Q: The starting design is a nanobody against an OB-fold nucleic acid binding protein from Naumannella halotolerans.

Target: MVTGVITRLAEKRTDHDEPWAIMEITDETGAIDVLVFPLAHARTQWNGLASGARVQVFGNVSDRPDAVPEIAAKAVSSRLPEESEGRKDA

Starting nanobody: QVQLVESGGGLVQPRGSLRLSCAASGFDFARYIMSWYRQAPGKEREMVSTIYSGTGGTNYSDSVKGRFTISRDNAKNTVYLHMNSLKPEDTAVYYCNADYFNDNPWGQGTQVTVSS

Folding the sequences together gives this model.
């Protein structure tokens, strides 16, 4: 499972007109691309999932020697900020 | 100066083989999903094969499954289409396409002609 902020999102179609998506998620250590193929796409609640949204991604990380690491998502969900302890300013 | 340059097209006899290459420059090739499309005279352009970034997963149109193989070499910024058991209906201009978010460049195409 990987968490971060969506920094890019594009909707795509397969050659069979099935929707899917590619996104980039970013945290303090870097960024990773996430591919949300049609099955995972259909299961995802996309409302509120846009650039700037905080998400968690469950899926397989591809770490082939000749490729940039990326995630084939099985699940994507919004991640609300951890509870605020109220009065923290900083 | 994003460029995709196809090569390897030509005239071939039925049941022959060809290898197409598409050399890419001006972008981070390893992040792009790479595809081959083709357009025969009088027909709409159609997807032939796709190879995904990262996983290297492949997809093929039904008309070419078992005969064509897509591959990529990220060190050379090149995608290939190995075409075996060619048929006259494979005659078309073959185009290389790259896709990453909203960046979707096309090559100029290479002609493949399978004589009947």
């Amino acid at each position: 499972m990987v968490t971060g902020v969506i920094t890019r999102l594009a909707e795509k179609r397969t050659d069979h007109d099935e929707p899917w998506a590619i996104m980039e998620i970013t945290d303090e250590t870097g960024a990773i691309d996430v591919l949300v193929f049609p099955l995972a796409h259909a299961r995802t609640q996309w409302n509120g999932l846009a650039s700037g949204a905080r998400v968690q991604v469950f899926g397989n990380v591809s770490d082939r020697p000749d490729a940039v690491p990326e995630i084939a998502a099985k699940a994507v969900s919004s991640r609300l900020p951890e509870e605020s302890e109220g009065r923290k300013d900083a | 100066q994003v460029q995709l340059v196809e090569s390897g097209g030509g005239l071939v006899q039925p049941r022959g083989s060809l290898r197409l290459s598409c050399a890419a420059s001006g972008f981070d090739f390893a992040r792009y999903i790479m595809s081959w499309y083709r357009q025969a005279p009088g027909k709409e352009r159609e997807m032939v094969s796709t190879i995904y970034s990262g996983t290297g997963g492949t997809n093929y149109s039904d008309s070419v499954k078992g005969r064509f193989t897509i591959s990529r070499d990220n060190a050379k910024n090149t995608v290939y289409l190995h075409m075996n058991s060619l048929k006259p209906e494979d005659t078309a201009v073959y185009y290389c396409n790259a896709d990453y978010f909203n960046d979707n460049p096309w090559g100029q195409g290479t002609q493949v002609t399978v004589s009947s």

How does it sit?

A: Every structure and outcome here is computed, with nothing measured in a lab. Numbering is sequential along each chain, not an antibody scheme.

In the binder's CDR3, F101 lies across target strand residues R8 to A10 and I22 to E24, its backbone hydrogen-bonding to K12. Y100 rests on target I22 and hydrogen-bonds to D33, while D99 forms a salt bridge with target K12.

In CDR1, R31 pairs with target D33 and touches V68, and I33 meets target W20. In CDR2, Y52 leans on target F37 and S53 hydrogen-bonds to target E70. From the framework, M47 and N74 reach target loop residues D15 and D66, respectively.

Q: First round, G54->L/N102->T: gain, loss, or wash?

A: A large predicted loss. Binder G54 only grazes the target around S62 to E70, and N102 grazes target A10, yet the variant cannot be placed reliably. Leucine may crowd CDR2, though either substitution could be responsible.

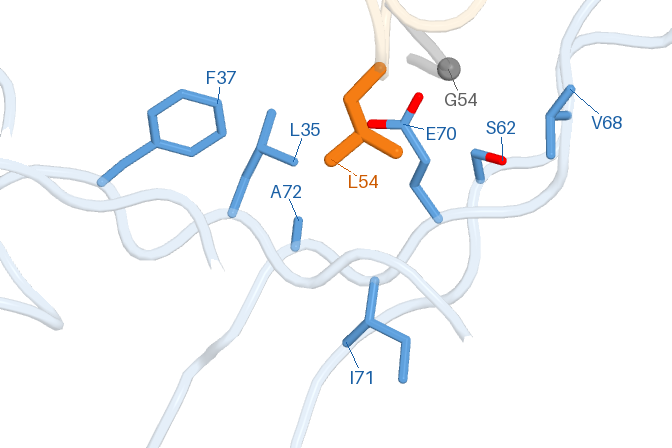
G54->L near target S62, V68 and E70, with the old side chain gray, the new one orange and target residues blue. Throughout, dashed lines are the polar contacts of just the one model drawn; a bond that most other predictions lack is treated as absent in the text.

Q: Would you expect Y100->N/F101->Q to help the binder engage the target?

A: No, it should hinder engagement severely. No dependable binding position emerges. Smaller, polar amides probably cannot replace the rings that cover target I22 and its neighbors.

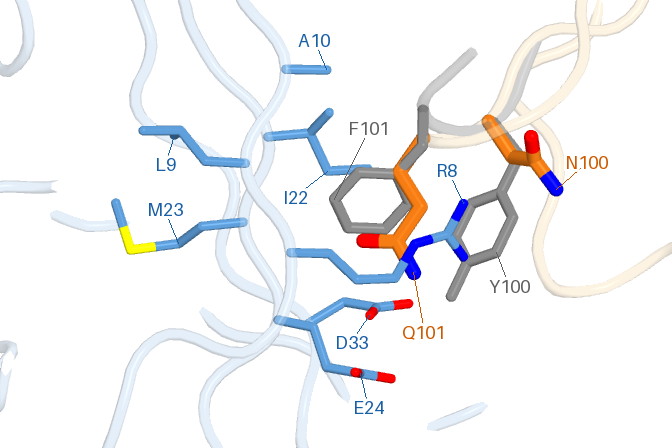
Y100->N/F101->Q overlaid on the earlier pose, by target R8, I22 and D33.

Q: What's the binding outcome of I33->V/F101->R?

A: A steep predicted reduction, with the placement uncertain. Valine shortens the binder's reach toward target W20, and arginine puts positive charge near target R8 and K12. Either could hurt.

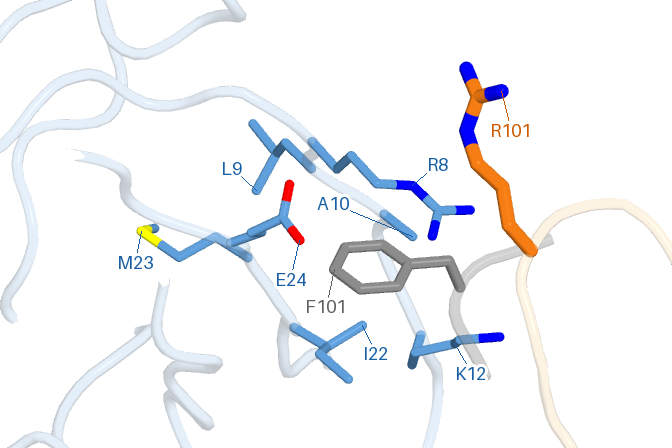
F101->R overlaid on the earlier pose, by target R8, K12 and I22.

Q: Does Y52->F/T55->I impair binding?

A: No, it improves predicted binding and becomes the running best. Binder F52 keeps target F37 and adds W20 and L35. Where threonine only skimmed the surface, I55 lies against target N60, V61, S62 and A72, its backbone hydrogen-bonding to E70. Broader nonpolar contact is the likely benefit, though the credit belongs to the pair.

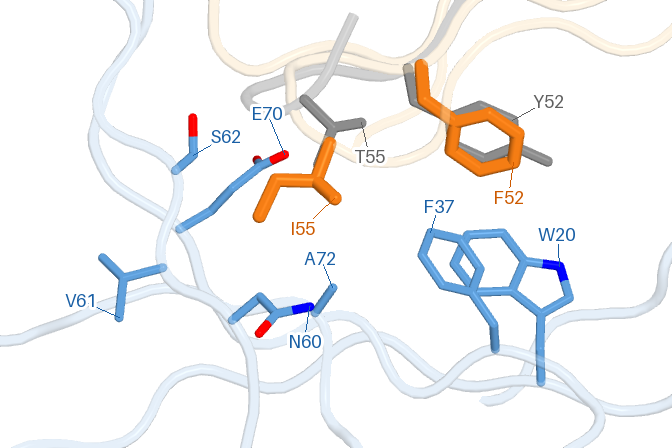
Y52->F/T55->I among target W20, F37, S62 and A72.

Q: How does R31->E/D99->E change binding?

A: It sharply erodes predicted binding. The variant finds no trustworthy fit. Glutamate at binder position 31 would repel target D33, arginine's former partner. At 99 the charge is kept, but the extra length might misalign the bridge to target K12.

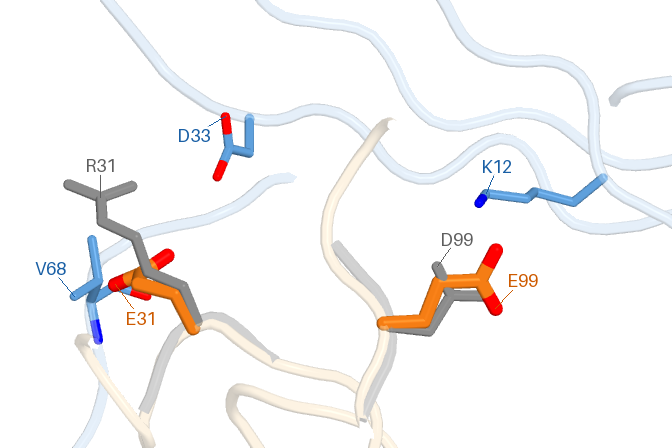
R31->E/D99->E overlaid on the earlier pose, by target K12, D33 and V68.

Q: Could S53->A/T58->I cost the binder some grip?

A: No, the predicted grip tightens, and both substitutions join the running best. Binder A53 gives up serine's hydrogen bond to target E70 and only brushes that loop. Position 58 has no lasting target contact before or after. The contacts don't explain this gain.

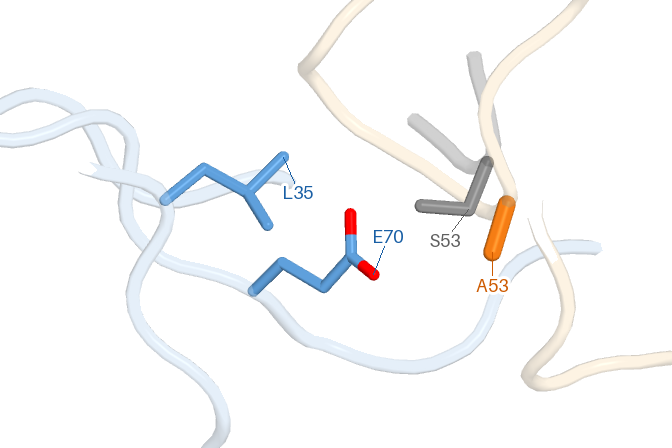
S53->A near target L35 and E70.

Q: Quick check on G54->Y/F101->E: gain, loss, or wash?

A: A heavy predicted loss, with no reliable docking. In the running best, G54's backbone hydrogen-bonds to target E70, and a bulky ring might disturb that. Glutamate at 101 also trades a broad nonpolar face for a charge near target E24.

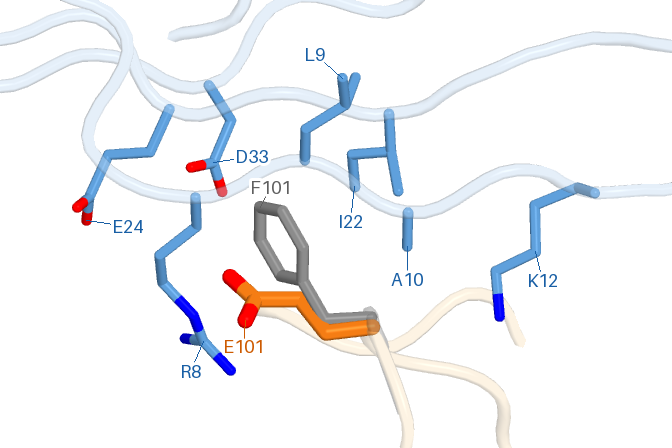
F101->E overlaid on the earlier pose, by target A10, I22 and E24.

Q: Would you expect R31->W/I55->Y to help?

A: No, it should greatly hinder engagement. How the variant sits is unresolved. Tryptophan cannot form the salt bridge to target D33, and tyrosine may be too large for isoleucine's place by target S62 and A72.

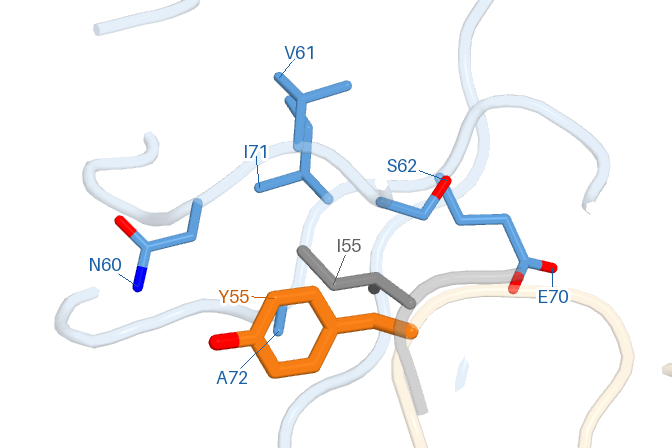
I55->Y near target S62, E70 and A72.

Q: What comes of F52->Y/F101->L for binding?

A: A large predicted reduction, without a credible pose. The starting design accommodates tyrosine at 52, so suspicion falls on L101. Leucine is hydrophobic but lacks the flat ring that spans the target's strands around A10 and I22.

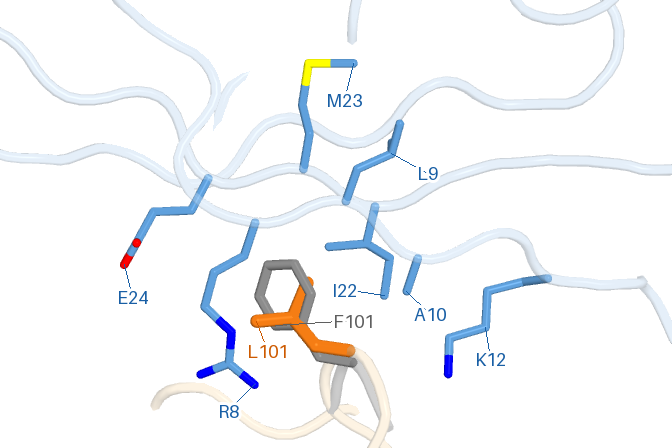
F101->L near target R8, A10, I22 and E24.

Q: Does A30->Q/I33->P impair binding?

A: Yes, predicted binding is badly impaired. Binder A30 hardly reaches target V68, while I33 rests on target W20, and the variant has no clear placement. Proline could distort CDR1 and spoil the W20 contact, but glutamine's share is unknown.

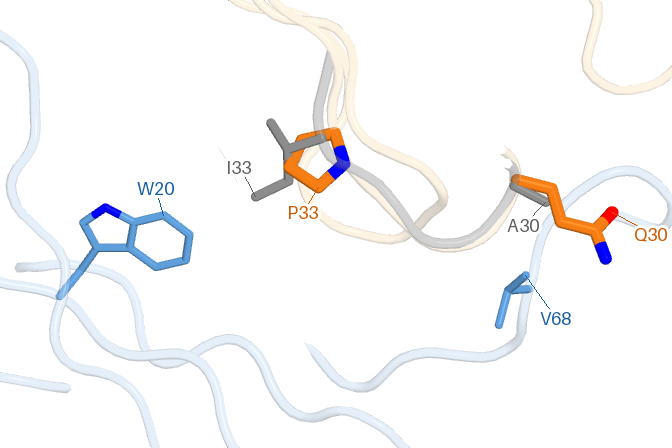
A30->Q/I33->P overlaid on the earlier pose, by target W20 and V68.

Q: Briefly, how does R31->L/G56->E change binding?

A: It strongly erodes predicted binding. Binder L31 still touches target V68 but loses the salt bridge to D33. E56 brings negative charge close to target D63, where glycine carried none. Binder I55 shifts from target N60 toward L35 and F37, and A53 gains a backbone hydrogen bond to target R64, but the poorer charge pairing apparently outweighs these.

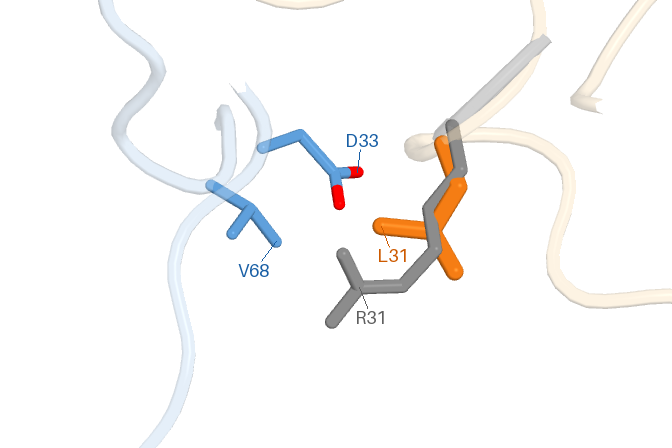
R31->L beside target D33 and V68.

Q: Could A30->Y/Y100->D cost some grip?

A: Yes, the predicted grip loosens drastically, and the pose becomes uncertain. Aspartate at 100 removes the ring from target I22 and sets one acid against another, target D33. Tyrosine at 30 could also be too bulky near target V68.

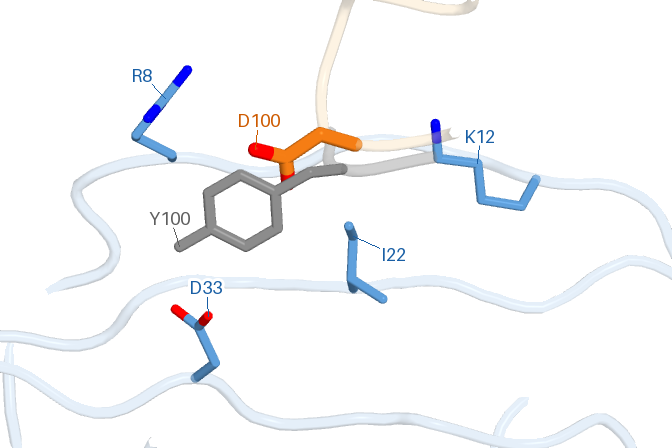
Y100->D near target K12, I22 and D33.

Q: And I55->T/F101->L: gain, loss, or wash?

A: A large predicted loss, with no convincing placement. Threonine offers less nonpolar surface near target V61 and A72, though the starting design tolerates it. Losing the F101 ring again looks the likelier cause.

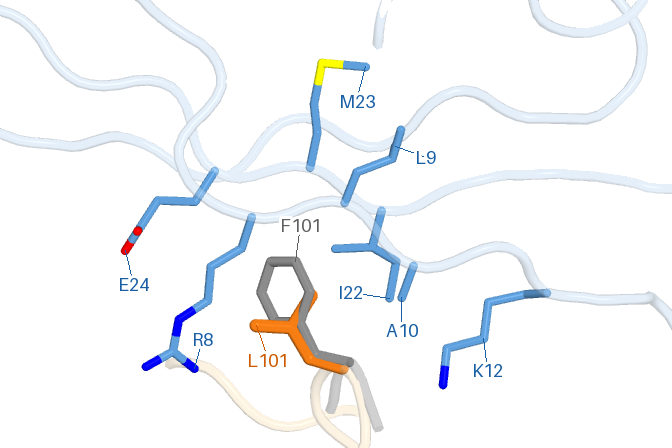
F101->L by target L9, A10, I22 and M23.

Q: Would you expect A30->L/G57->K to help?

A: Yes, it should help, and it becomes the running best. Binder L30 settles against target V68, which alanine only grazed. K57 reaches target F37, plausibly using the hydrocarbon part of its side chain, where glycine had no steady contact. Binder I55 moves from target N60 and A72 onto L35 and F37, and G54 gains a backbone hydrogen bond to target S62. The benefit can't be split between the substitutions.

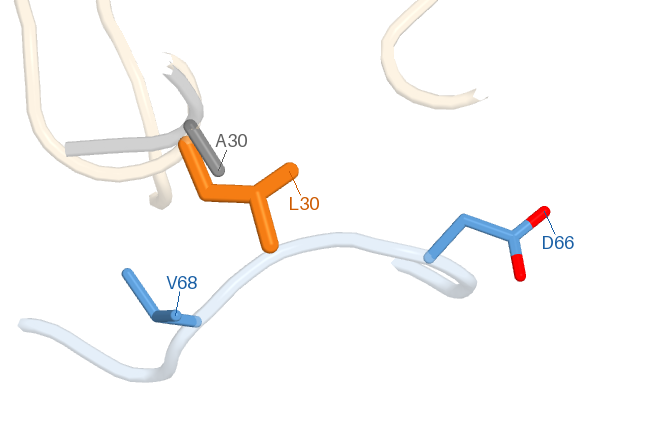
A30->L beside target D66 and V68.

Q: What's the binding outcome of I55->T/K57->G?

A: A predicted reduction. Binder T55 keeps the backbone hydrogen bond to target E70 but lets go of L35 and F37, and G57 loses target F37 too. Uncovering that hydrophobic patch probably accounts for the decline.

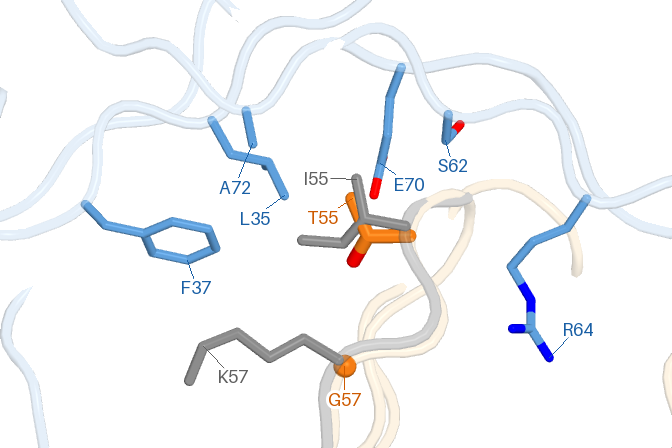
I55->T/K57->G near target L35, F37 and E70.

Q: Does A53->G/G54->H impair binding?

A: Yes, predicted binding is severely impaired. Position 53 stays marginal to the interface. Binder H54 presses against target A67 and E70 and keeps the backbone hydrogen bond to E70, but the one to S62 disappears, as does binder N74's bond to the backbone of target D66. The added bulk may displace this loop, or glycine at 53 may loosen CDR2.

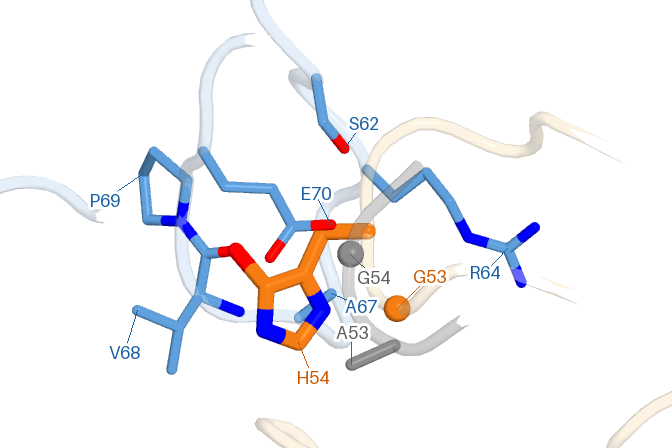
A53->G/G54->H by target S62, A67 and E70.

Q: In short, how does F52->Y/I55->V change binding?

A: It leaves predicted binding about as is, so the running best stands. Binder Y52 touches target W20, L35 and F37, just as phenylalanine does. V55 keeps isoleucine's contacts and adds target A72, while binder F101 slips off target A10. These close relatives seem to do much the same job.

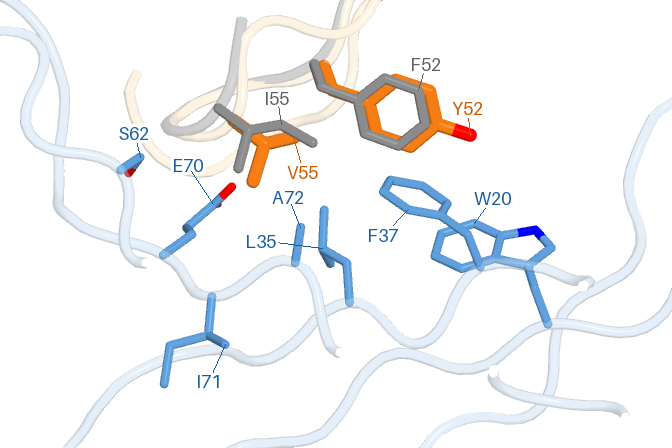
F52->Y/I55->V among target W20, L35, F37 and A72.

Q: Could G54->A/I55->S cost some grip?

A: Yes, the predicted grip loosens greatly, leaving no dependable pose. Serine is probably too small and polar to cover target L35 and F37. Even alanine's methyl group might upset position 54's backbone bonds to target S62 and E70.

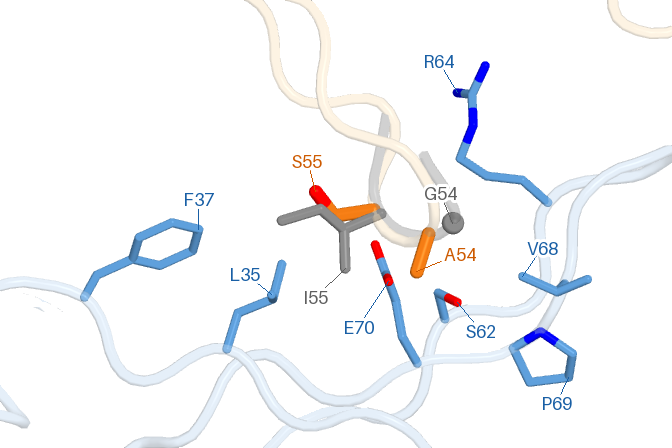
G54->A/I55->S overlaid on the earlier pose, by target L35, F37, S62 and E70.

Q: Which design comes out best overall?

A: The one carrying A30->L/Y52->F/S53->A/T55->I/G57->K/T58->I. Its predicted binding is far better than the starting design's, and its interface is modelled with confidence.

Final nanobody: QVQLVESGGGLVQPRGSLRLSCAASGFDFLRYIMSWYRQAPGKEREMVSTIFAGIGKINYSDSVKGRFTISRDNAKNTVYLHMNSLKPEDTAVYYCNADYFNDNPWGQGTQVTVSS

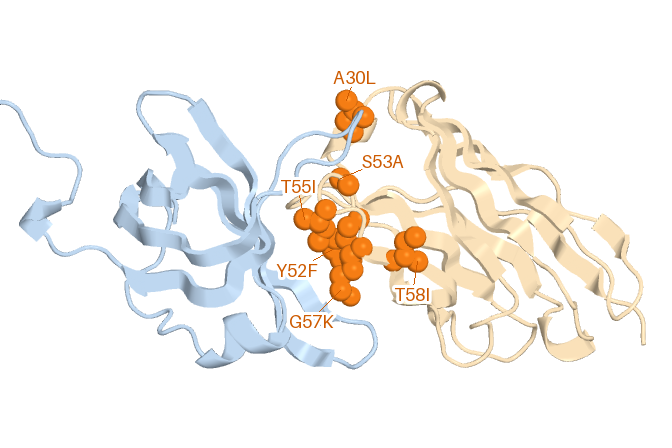
The final complex, with the target pale blue, the binder pale orange and side chains that differ from the start as orange spheres.

Q: What does this target want from a binder?

A: The predictions favor aromatic rings at binder positions 100 and 101, over the target strands around I22. They also favor complementary charges, with binder R31 facing target D33 and binder D99 facing target K12.

The target's W20, L35 and F37 suit hydrophobic cover from the binder: isoleucine at 33, phenylalanine or tyrosine at 52, isoleucine or valine at 55, and lysine's long chain at 57. Leucine at 30 suits target V68. Glycine is favored at 54, where the backbone bonds to target S62 and E70.

The predictions argue against replacing either CDR3 ring, giving up R31, adding a side chain at 54, putting a small polar residue at 55, or placing acids near target D33 and D63. Every substitution comes paired with another, so these preferences for single positions remain inferences.